# Substitutions in a nanobody against a nuclear transport factor 2 family protein

The target, a nuclear transport factor 2 family protein from Pseudomonadota: MQIQNHSDAVLIRTARAAQTAAIATGDFQAVASFWTEDITVRRALGQAVQGVKEALAALQPDDASVVPLVYQRETESVDVSADGLLAFEVGRWVGHPGEVQASPVIGGRYAAQWVKQDGRWRIRAEIFVALGKT

The starting binder, a 118-residue nanobody: QVQLQESGGGLVQAGGSLRLSCAASGYSVSSMYMGWYRQAPGKEREFVAAIFSGGGTDYADSVKGRFTISRDNAKNTVYLQMNSLKPEDTAVYYCAAIKEGKPSYIYWGQGTQVTVSS

Backbone model:
Amino acid sequence: MQIQNHSDAVLIRTARAAQTAAIATGDFQAVASFWTEDITVRRALGQAVQGVKEALAALQPDDASVVPLVYQRETESVDVSADGLLAFEVGRWVGHPGEVQASPVIGGRYAAQWVKQDGRWRIRAEIFVALGKT
Amino acid sequence: QVQLQESGGGLVQAGGSLRLSCAASGYSVSSMYMGWYRQAPGKEREFVAAIFSGGGTDYADSVKGRFTISRDNAKNTVYLQMNSLKPEDTAVYYCAAIKEGKPSYIYWGQGTQVTVSS
């Protein structure tokens, strides 16, 4: 078994955690650094978004007084391709109103394709489904 | 910008029925996830029912078959029809909304008290 595939799975889990933290702090430049330019997201709520500009716009508040829904993702598995250039992530997600200590109000499962570009893992595509129970 | 106002709460005997309303302003309910949540004293807020922008619905197991969520786009209002009420349904009921396209934000109403006497 290649040590690189184990290391790549750890790098992907670390990158997911870092992006999740950036979302929680509103660091949208950091959030975008984890996407490919042609990122595609099929959202649990709303229309699919294509590209970094649309994906960032979906994160921007249009009312400064709204309560943020802080999303938290937990990676369940990462499968890295034999050539080490693609990976498949599956996980769970929840949304907390305001802060991570508040009880989740929505959640479900997700899947993502990661690609290695210029030695870095980036998210190419994500699919989210809301499941009733949180 | 989105404002939610619940109404229709009150005191009702076990086995009775009540209909809650959530009037929305500032955005169309047909373009939002609309949910009902409840919080009993000493407990955390819990999910009750939701209607998605496309019209699909979901329910907590504890209310399935007794509660029905619906919406009236012309009145920009979401309803929760609560039948066969039990004392354990006693709680403050909150309406919540998440805009289509802005899923990182949630709007809450002020809540309406439902009390089910045995």
């Amino acid at each position: 078994m290649q040590i690189q595939n184990h290391s790549d799975a750890v790098l992907i889990r670390t990158a997911r955690a870092a992006q999740t933290a950036a979302i929680a702090t509103g660091d949208f430049q950091a959030v975008a650094s984890f996407w490919t330019e042609d990122i595609t997201v099929r959202r649990a709520l709303g229309q699919a978004v294509q590209g970094v500009k649309e994906a960032l716009a979906a994160l921007q508040p249009d009312d400064a007084s709204v309560v943020p829904l802080v999303y938290q993702r937990e990676t369940e598995s990462v499968d890295v391709s034999a050539d080490g250039l693609l990976a498949f992530e599956v996980g769970r997600w929840v949304g907390h109103p305001g802060e991570v200590q508040a009880s989740p109000v929505i959640g479900g499962r997700y899947a993502a394709q990661w690609v290695k570009q210029d030695g870095r893992w980036r998210i190419r595509a994500e699919i989210f489904v809301a499941l009733g129970k949180t | 910008q989105v404002q939610l106002q619940e109404s229709g709460g009150g005191l009702v005997q076990a086995g009775g029925s009540l209909r809650l309303s959530c009037a929305a302003s500032g955005y169309s309910v047909s373009s939002m996830y609309m949910g009902w949540y409840r919080q009993a004293p000493g407990k955390e807020r819990e999910f009750v029912a939701a209607i998605f922008s496309g019209g699909g619905t979901d329910y907590a197991d504890s209310v399935k078959g007794r509660f029905t969520i619906s919406r009236d786009n012309a009145k920009n209002t979401v309803y929760l029809q609560m039948n066969s009420l039990k004392p354990e349904d006693t709680a403050v009921y909150y309406c919540a909304a998440i805009k289509e396209g802005k899923p990182s934000y949630i709007y809450w109403g002020q809540g309406t008290q439902v009390t089910v006497s045995s």

Numbering is sequential along each chain, not an antibody scheme. The target's site includes a loop carrying R43, L45 and G46, a helix-to-loop stretch from A57 to P68, and strand residues L69, Y71, V105 and I106. The binder's CDR3 lies along target V67 and L69, pairing backbone to backbone, while CDR1, CDR2 and framework residues reach the surrounding surface.

All structures and outcomes here are computed from models of the interface, not measured. Each step alters the parent, meaning the best design up to that point.

## Step 1: S104→N

Carrying S104→N, the binder probably binds about as well as the parent. This CDR3 position hydrogen bonds to target L69 through its backbone, which asparagine does just as serine did. The new side chain finds no partner of its own, and the parent stays.

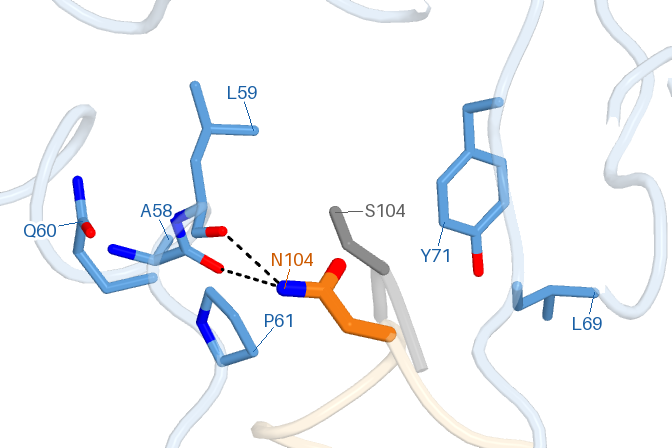
S104→N near target L69 and Y71, with the old side chain gray, the new one orange and target residues blue. Dashes in these pictures mark polar contacts in a single prediction; the discussion ignores those that don't recur across predictions.

## Step 2: F52→V/D58→N/I98→F/G101→R

For F52→V/D58→N/I98→F/G101→R, the prediction is a regression from the parent. In CDR2, valine loses the phenylalanine's contact with target L45 and A130, and N58 drops the hydrogen bond to target G132. In CDR3, F98 reaches more hydrophobic surface, while R101 trades a backbone bond to target R43 for a salt bridge with target D63. The pose also shifts, so blame is hard to assign. None is kept.

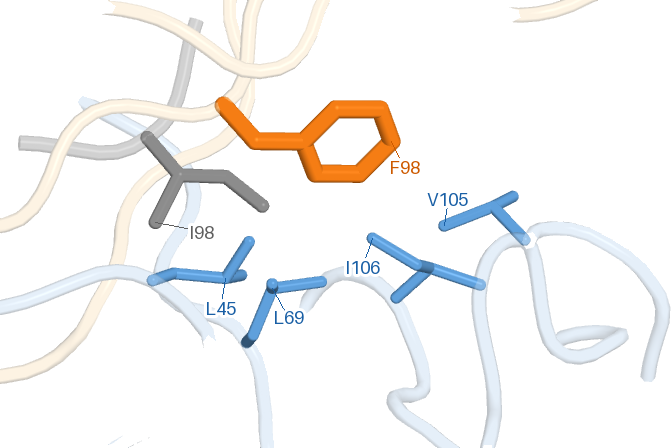
I98→F among target L45, L69, V105 and I106.

## Step 3: E100→G/P103→V/S104→K/Y105→N

The binder is altered by E100→G/P103→V/S104→K/Y105→N, and its predicted grip loosens. K104 puts a positive charge beside target R43 and loses the backbone pairing with target L69. N105 bonds to target D62 but gives up the tyrosine's contacts with L59 and P68. V103 leaves target L45 and Y71, and G100 only grazes the target. Charge repulsion plausibly contributes, though it isn't isolated here. The set is dropped.

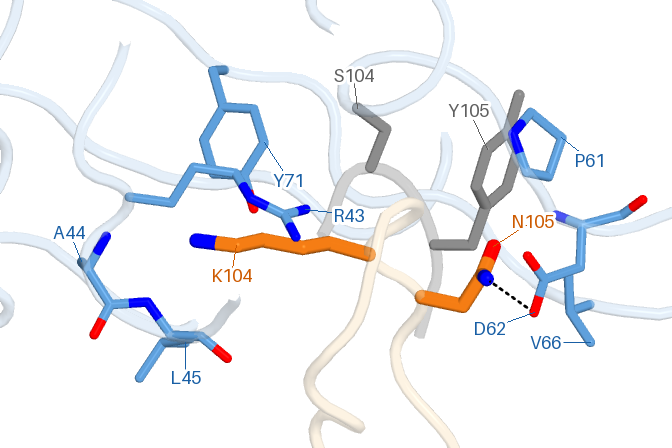
Y105→N and S104→K with target R43, L45, P61, D62, V66 and Y71.

## Step 4: P103→K

With P103→K, the binder is probably no stronger or weaker than the parent. Proline's contacts with target L45 and Y71 go, and lysine hydrogen bonds to the backbone of target A57 and Q60. The binder's K102 loses those very bonds, so one lysine seems simply to take over from another. The parent stays.

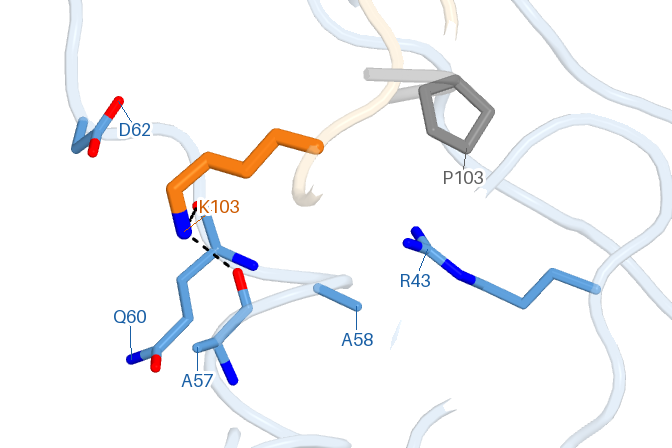
P103→K near target A57, Q60 and D62, with the old binder laid onto the new pose.

## Step 5: G101→N/I106→L

G101→N/I106→L is modelled as a setback from the parent. N101 loses glycine's backbone bond to target R43. Binder L106 still pairs with the backbone of target V67, but its side chain moves off that residue toward target P97 and V105. Either change could be responsible, and neither is kept.

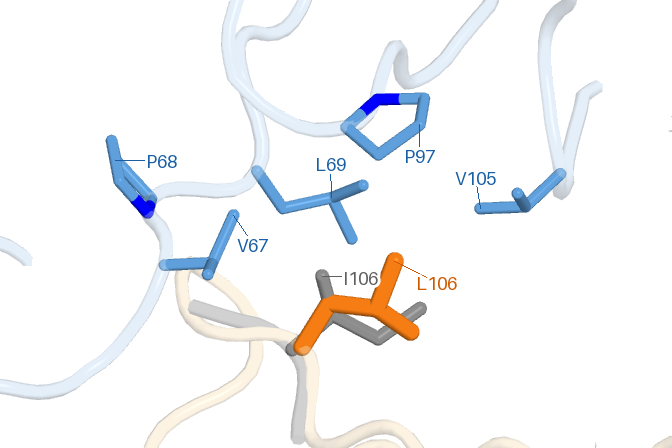
I106→L among target V67, L69, P97 and V105.

## Step 6: E100→S/Y107→W

The binder takes E100→S/Y107→W, and its predicted hold tightens. Glutamate merely rested against target G46, whereas serine hydrogen bonds to the backbone of target L45 and G46 and nestles against L45. A short hydroxyl side chain suits an exposed stretch of main chain. W107 covers target V66 as tyrosine did.

Binder K102 and P103 lose their hydrogen bonds to the target, yet the balance is favorable. The contacts point toward serine, but the substitutions are only tested together. Both enter the new parent.

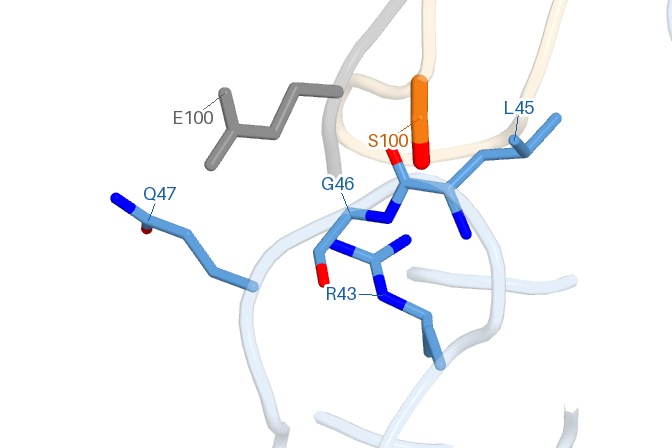
E100→S beside target R43, L45 and G46.

## Step 7: S104→D

Carrying S104→D, the binder is probably stronger than the parent. Aspartate keeps the backbone pairing with target L69, sits against L69 and Y71, and adds a salt bridge to R43 and a hydrogen bond to Y71. Binder S100 loses its bond to target L45.

Similarly sized asparagine made no difference in step 1, albeit in an earlier parent, so the negative charge is the likely source of the gain. D104 is carried forward.

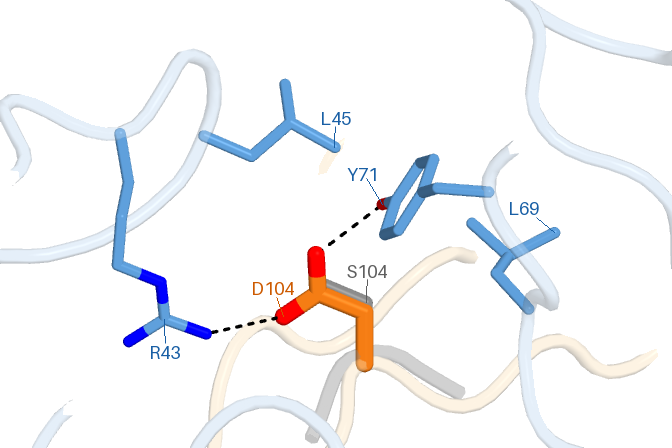
S104→D with target R43, L45, L69 and Y71.

## Step 8: G101→Q

For G101→Q, the prediction is essentially no change from the parent. Glutamine only brushes target R43, and the backbone bond that glycine made passes to binder K102. The loop apparently can accommodate a side chain here without profiting from it. G101 stays.

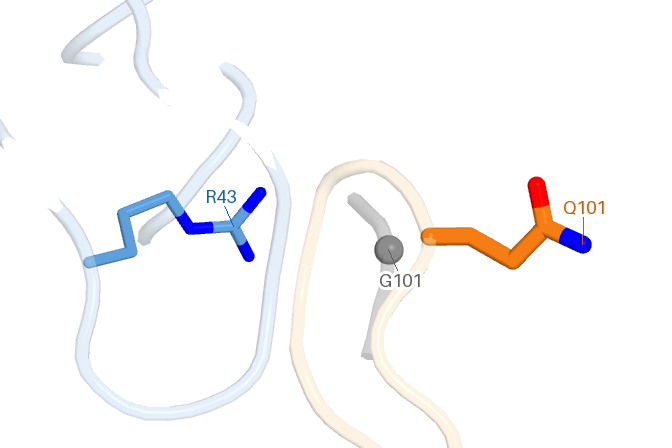
G101→Q beside target R43.

## Step 9: D104→F

The binder is altered by D104→F, which loosens its modelled grip. The ring lies against target R43, A44, L45, L69 and Y71, and the backbone pairing survives, but the salt bridge is gone. Broader nonpolar contact seems a poor exchange for a charge partner to the arginine. D104 stays.

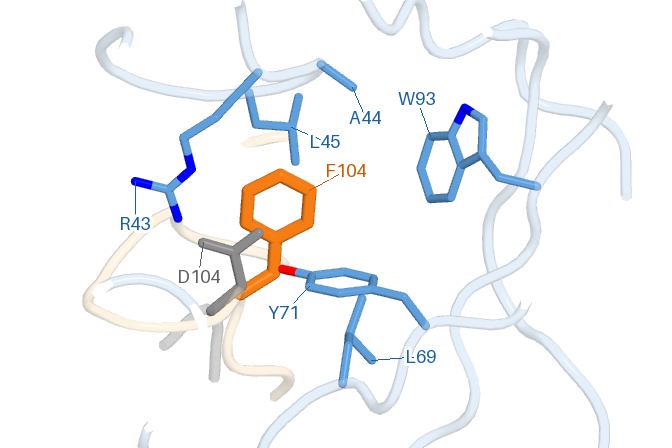
D104→F among target R43, A44, L45, L69 and Y71.

## Step 10: S100→R/I106→V

With S100→R/I106→V, the binder is probably far weaker than the parent. No reliable complex emerges, so there are no new contacts to read. Arginine replaces a small residue fitted against target L45 and G46, and valine shortens a side chain lodged among target V67, L69, P97 and V105. Crowding and lost hydrophobic contact are both possible causes. The pair is discarded.

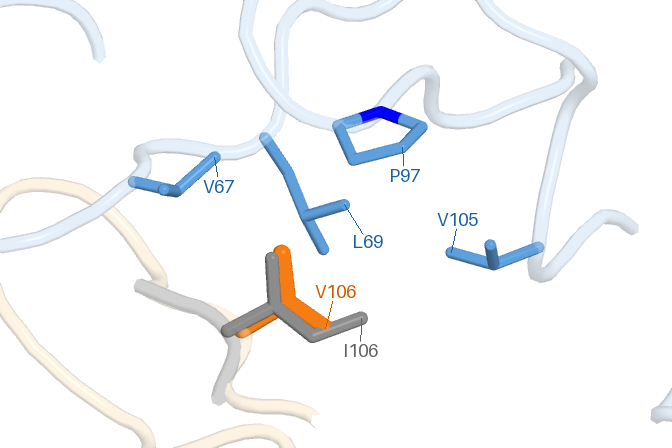
I106→V with target V67, L69, P97 and V105.

## Step 11: D104→W

D104→W comes out as a large predicted regression from the parent. Tryptophan spreads over target A44, L45, L69, Y71 and W93 and bonds to the backbone of L45. However, the salt bridge with target R43 disappears, and binder Y105 loses a bond to target D63. The contacts don't fully explain the size of the drop, though a bulkier ring may strain the loop. The parent stays.

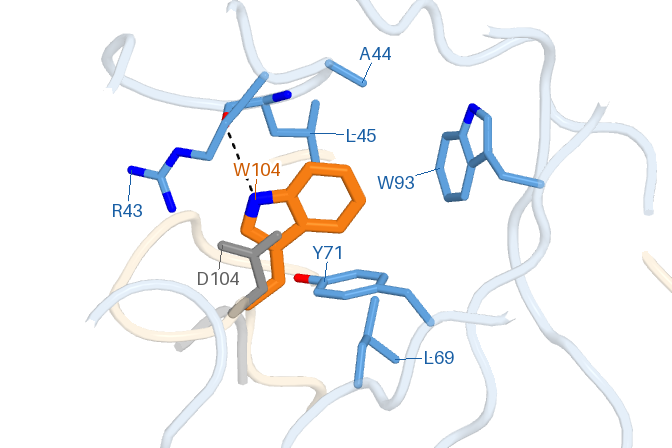
D104→W among target R43, L45, L69, Y71 and W93.

## Step 12: Y33→R/S100→Q/G101→K/I106→A

The binder takes Y33→R/S100→Q/G101→K/I106→A, and its predicted hold loosens drastically, leaving no trustworthy placement on the target. Arginine replaces the CDR1 ring that covers target L45 and I106, while alanine removes most of a hydrophobic CDR3 side chain. Positions 100 and 101 both grow beside the target's R43 loop. No single cause can be separated out, and nothing is kept.

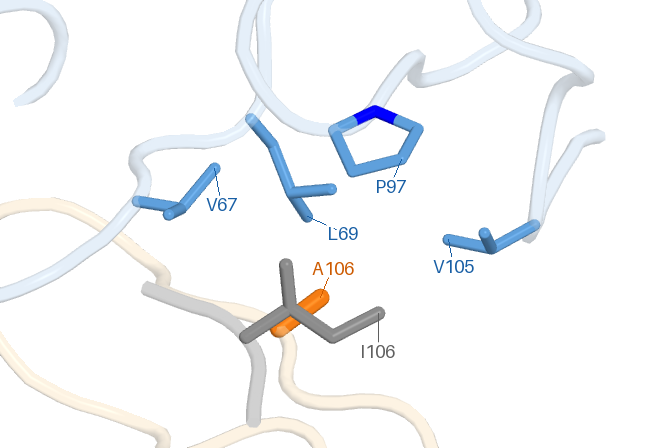
I106→A with target V67, L69, P97 and V105.

## Step 13: Y33→K/I106→V

Carrying Y33→K/I106→V, the binder is probably weaker than the parent. K33 still touches target I106 and bonds to the backbone of target V105 and T134, but it leaves L45. Binder F52 also comes away from target L45 and A130, and binder V106 no longer reaches target V105. The new polar contacts apparently don't repay the lost hydrophobic cover, so the parent stays.

Since this complex holds together with V106, valine alone is unlikely to explain the collapse in step 10.

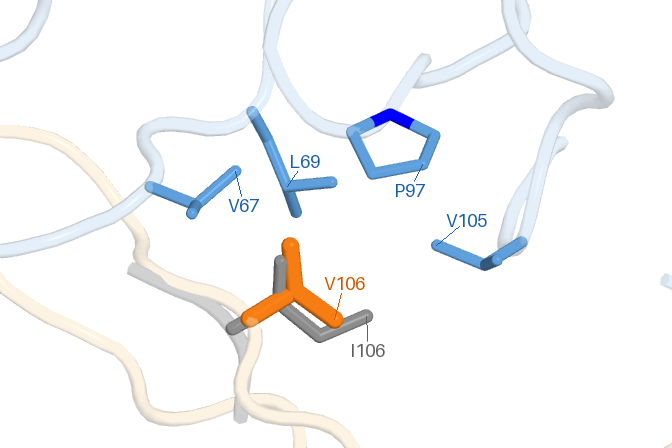
I106→V beside target V67, L69, P97 and V105.

## Step 14: Y33→G

For Y33→G, the prediction is a severe regression from the parent, with no dependable binding arrangement. This lone substitution removes the side chain lying across target L45 and I106. That suggests Y33 is an anchor, although glycine's flexibility might also unsettle the binder locally. Tyrosine stays.

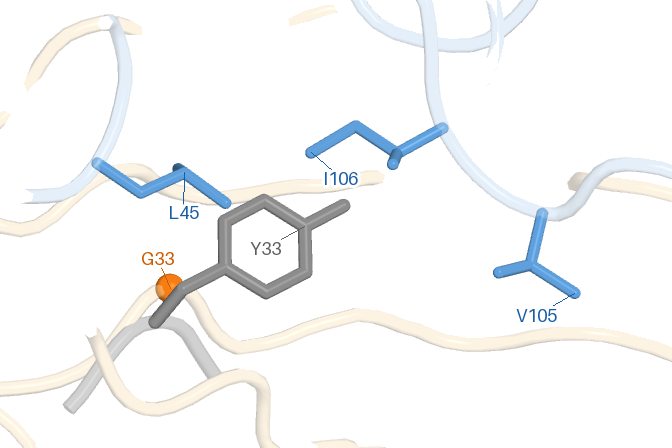
Y33→G near target L45, V105 and I106.

## Step 15: G56→R/Y59→R/K102→F/W107→F

The binder is altered by G56→R/Y59→R/K102→F/W107→F, and its predicted grip tightens. In CDR2, R56 reaches the backbone of target A130, where glycine made no lasting contact. Position 59 stays off the target with either residue. In CDR3, lysine touched only target A57, while F102 covers V49, A57 and A58, a nonpolar patch suited to a ring. F107 keeps the contact with target V66, and binder S100 switches its bond from target G46 to L45.

F102 and R56 are plausible contributors, but neither is tested alone. All four enter the new parent.

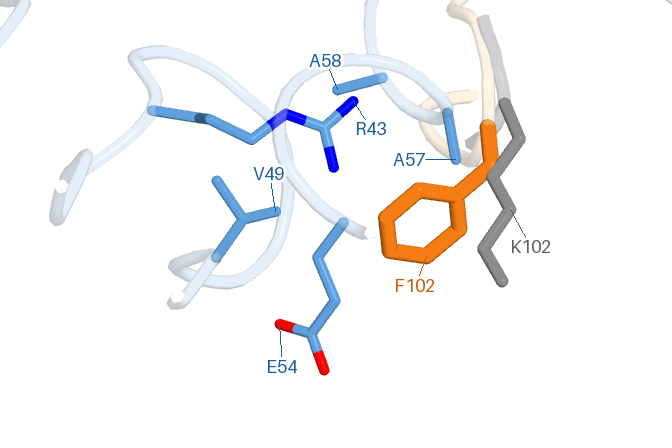
K102→F near target V49, E54, A57 and A58.

## Step 16: S100→A/I106→V

With S100→A/I106→V, the binder is probably weaker than the parent. Alanine still touches target L45 but has no hydroxyl to bond with its backbone. Binder V106 keeps its backbone pairing yet loses side-chain contact with target V67 and V105. Binder Y33 also slips off target L45, and binder E44 loses its bond to target S103. Both trims may cost something, and neither is kept.

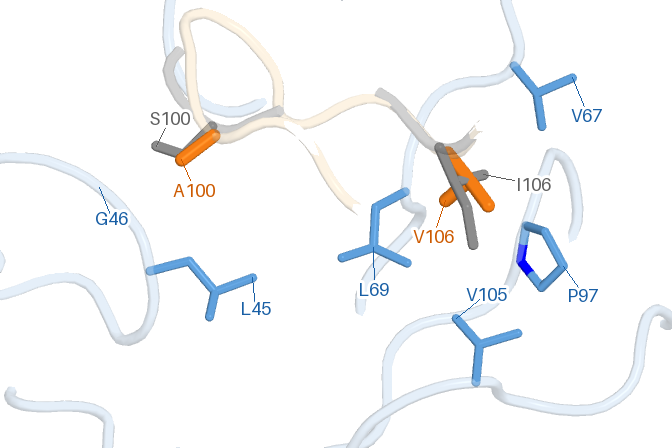
I106→V and S100→A with target L45, G46, V67, L69, P97 and V105.

## The resulting design

The best design overall comes from step 15: QVQLQESGGGLVQAGGSLRLSCAASGYSVSSMYMGWYRQAPGKEREFVAAIFSGGRTDRADSVKGRFTISRDNAKNTVYLQMNSLKPEDTAVYYCAAIKSGFPDYIFWGQGTQVTVSS

It differs from the start by G56→R/Y59→R/E100→S/K102→F/S104→D/Y107→F. It is predicted to bind far better, and its interface is modelled with confidence.

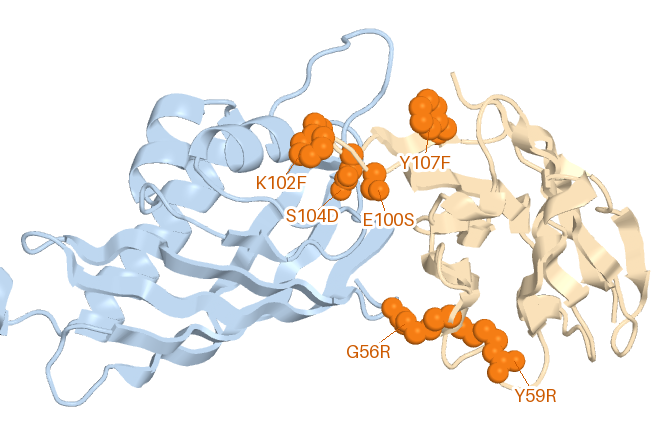
The whole final complex, with the target pale blue, the binder pale orange and side chains that differ from the start as orange spheres.

## What this target wants from a binder

The predictions favor a CDR3 that pairs with the backbone of target V67 and L69 and places an aspartate at binder position 104, facing target R43 and Y71. They also favor binder Y33 across target L45 and I106, supported by binder F52 and I98. These preferences at 104 and 33 have the clearest evidence, since both positions were changed alone.

From combined substitutions, the models lean toward a small hydrogen-bonding serine at binder position 100, phenylalanine at 102 over target V49, A57 and A58, and arginine at 56 reaching target A130. Isoleucine looks safest at binder position 106, as every design replacing it fared worse, though always alongside other changes. Binder Y105 and an aromatic residue at 107 cover target V66, while 101 and 103 show some tolerance.

The predictions argue against large rings at binder position 104, probably against a positive charge there too, and against stripping hydrophobic cover from target L45. Touching more of the target is not enough to improve modelled binding when it costs a well-matched charge pair.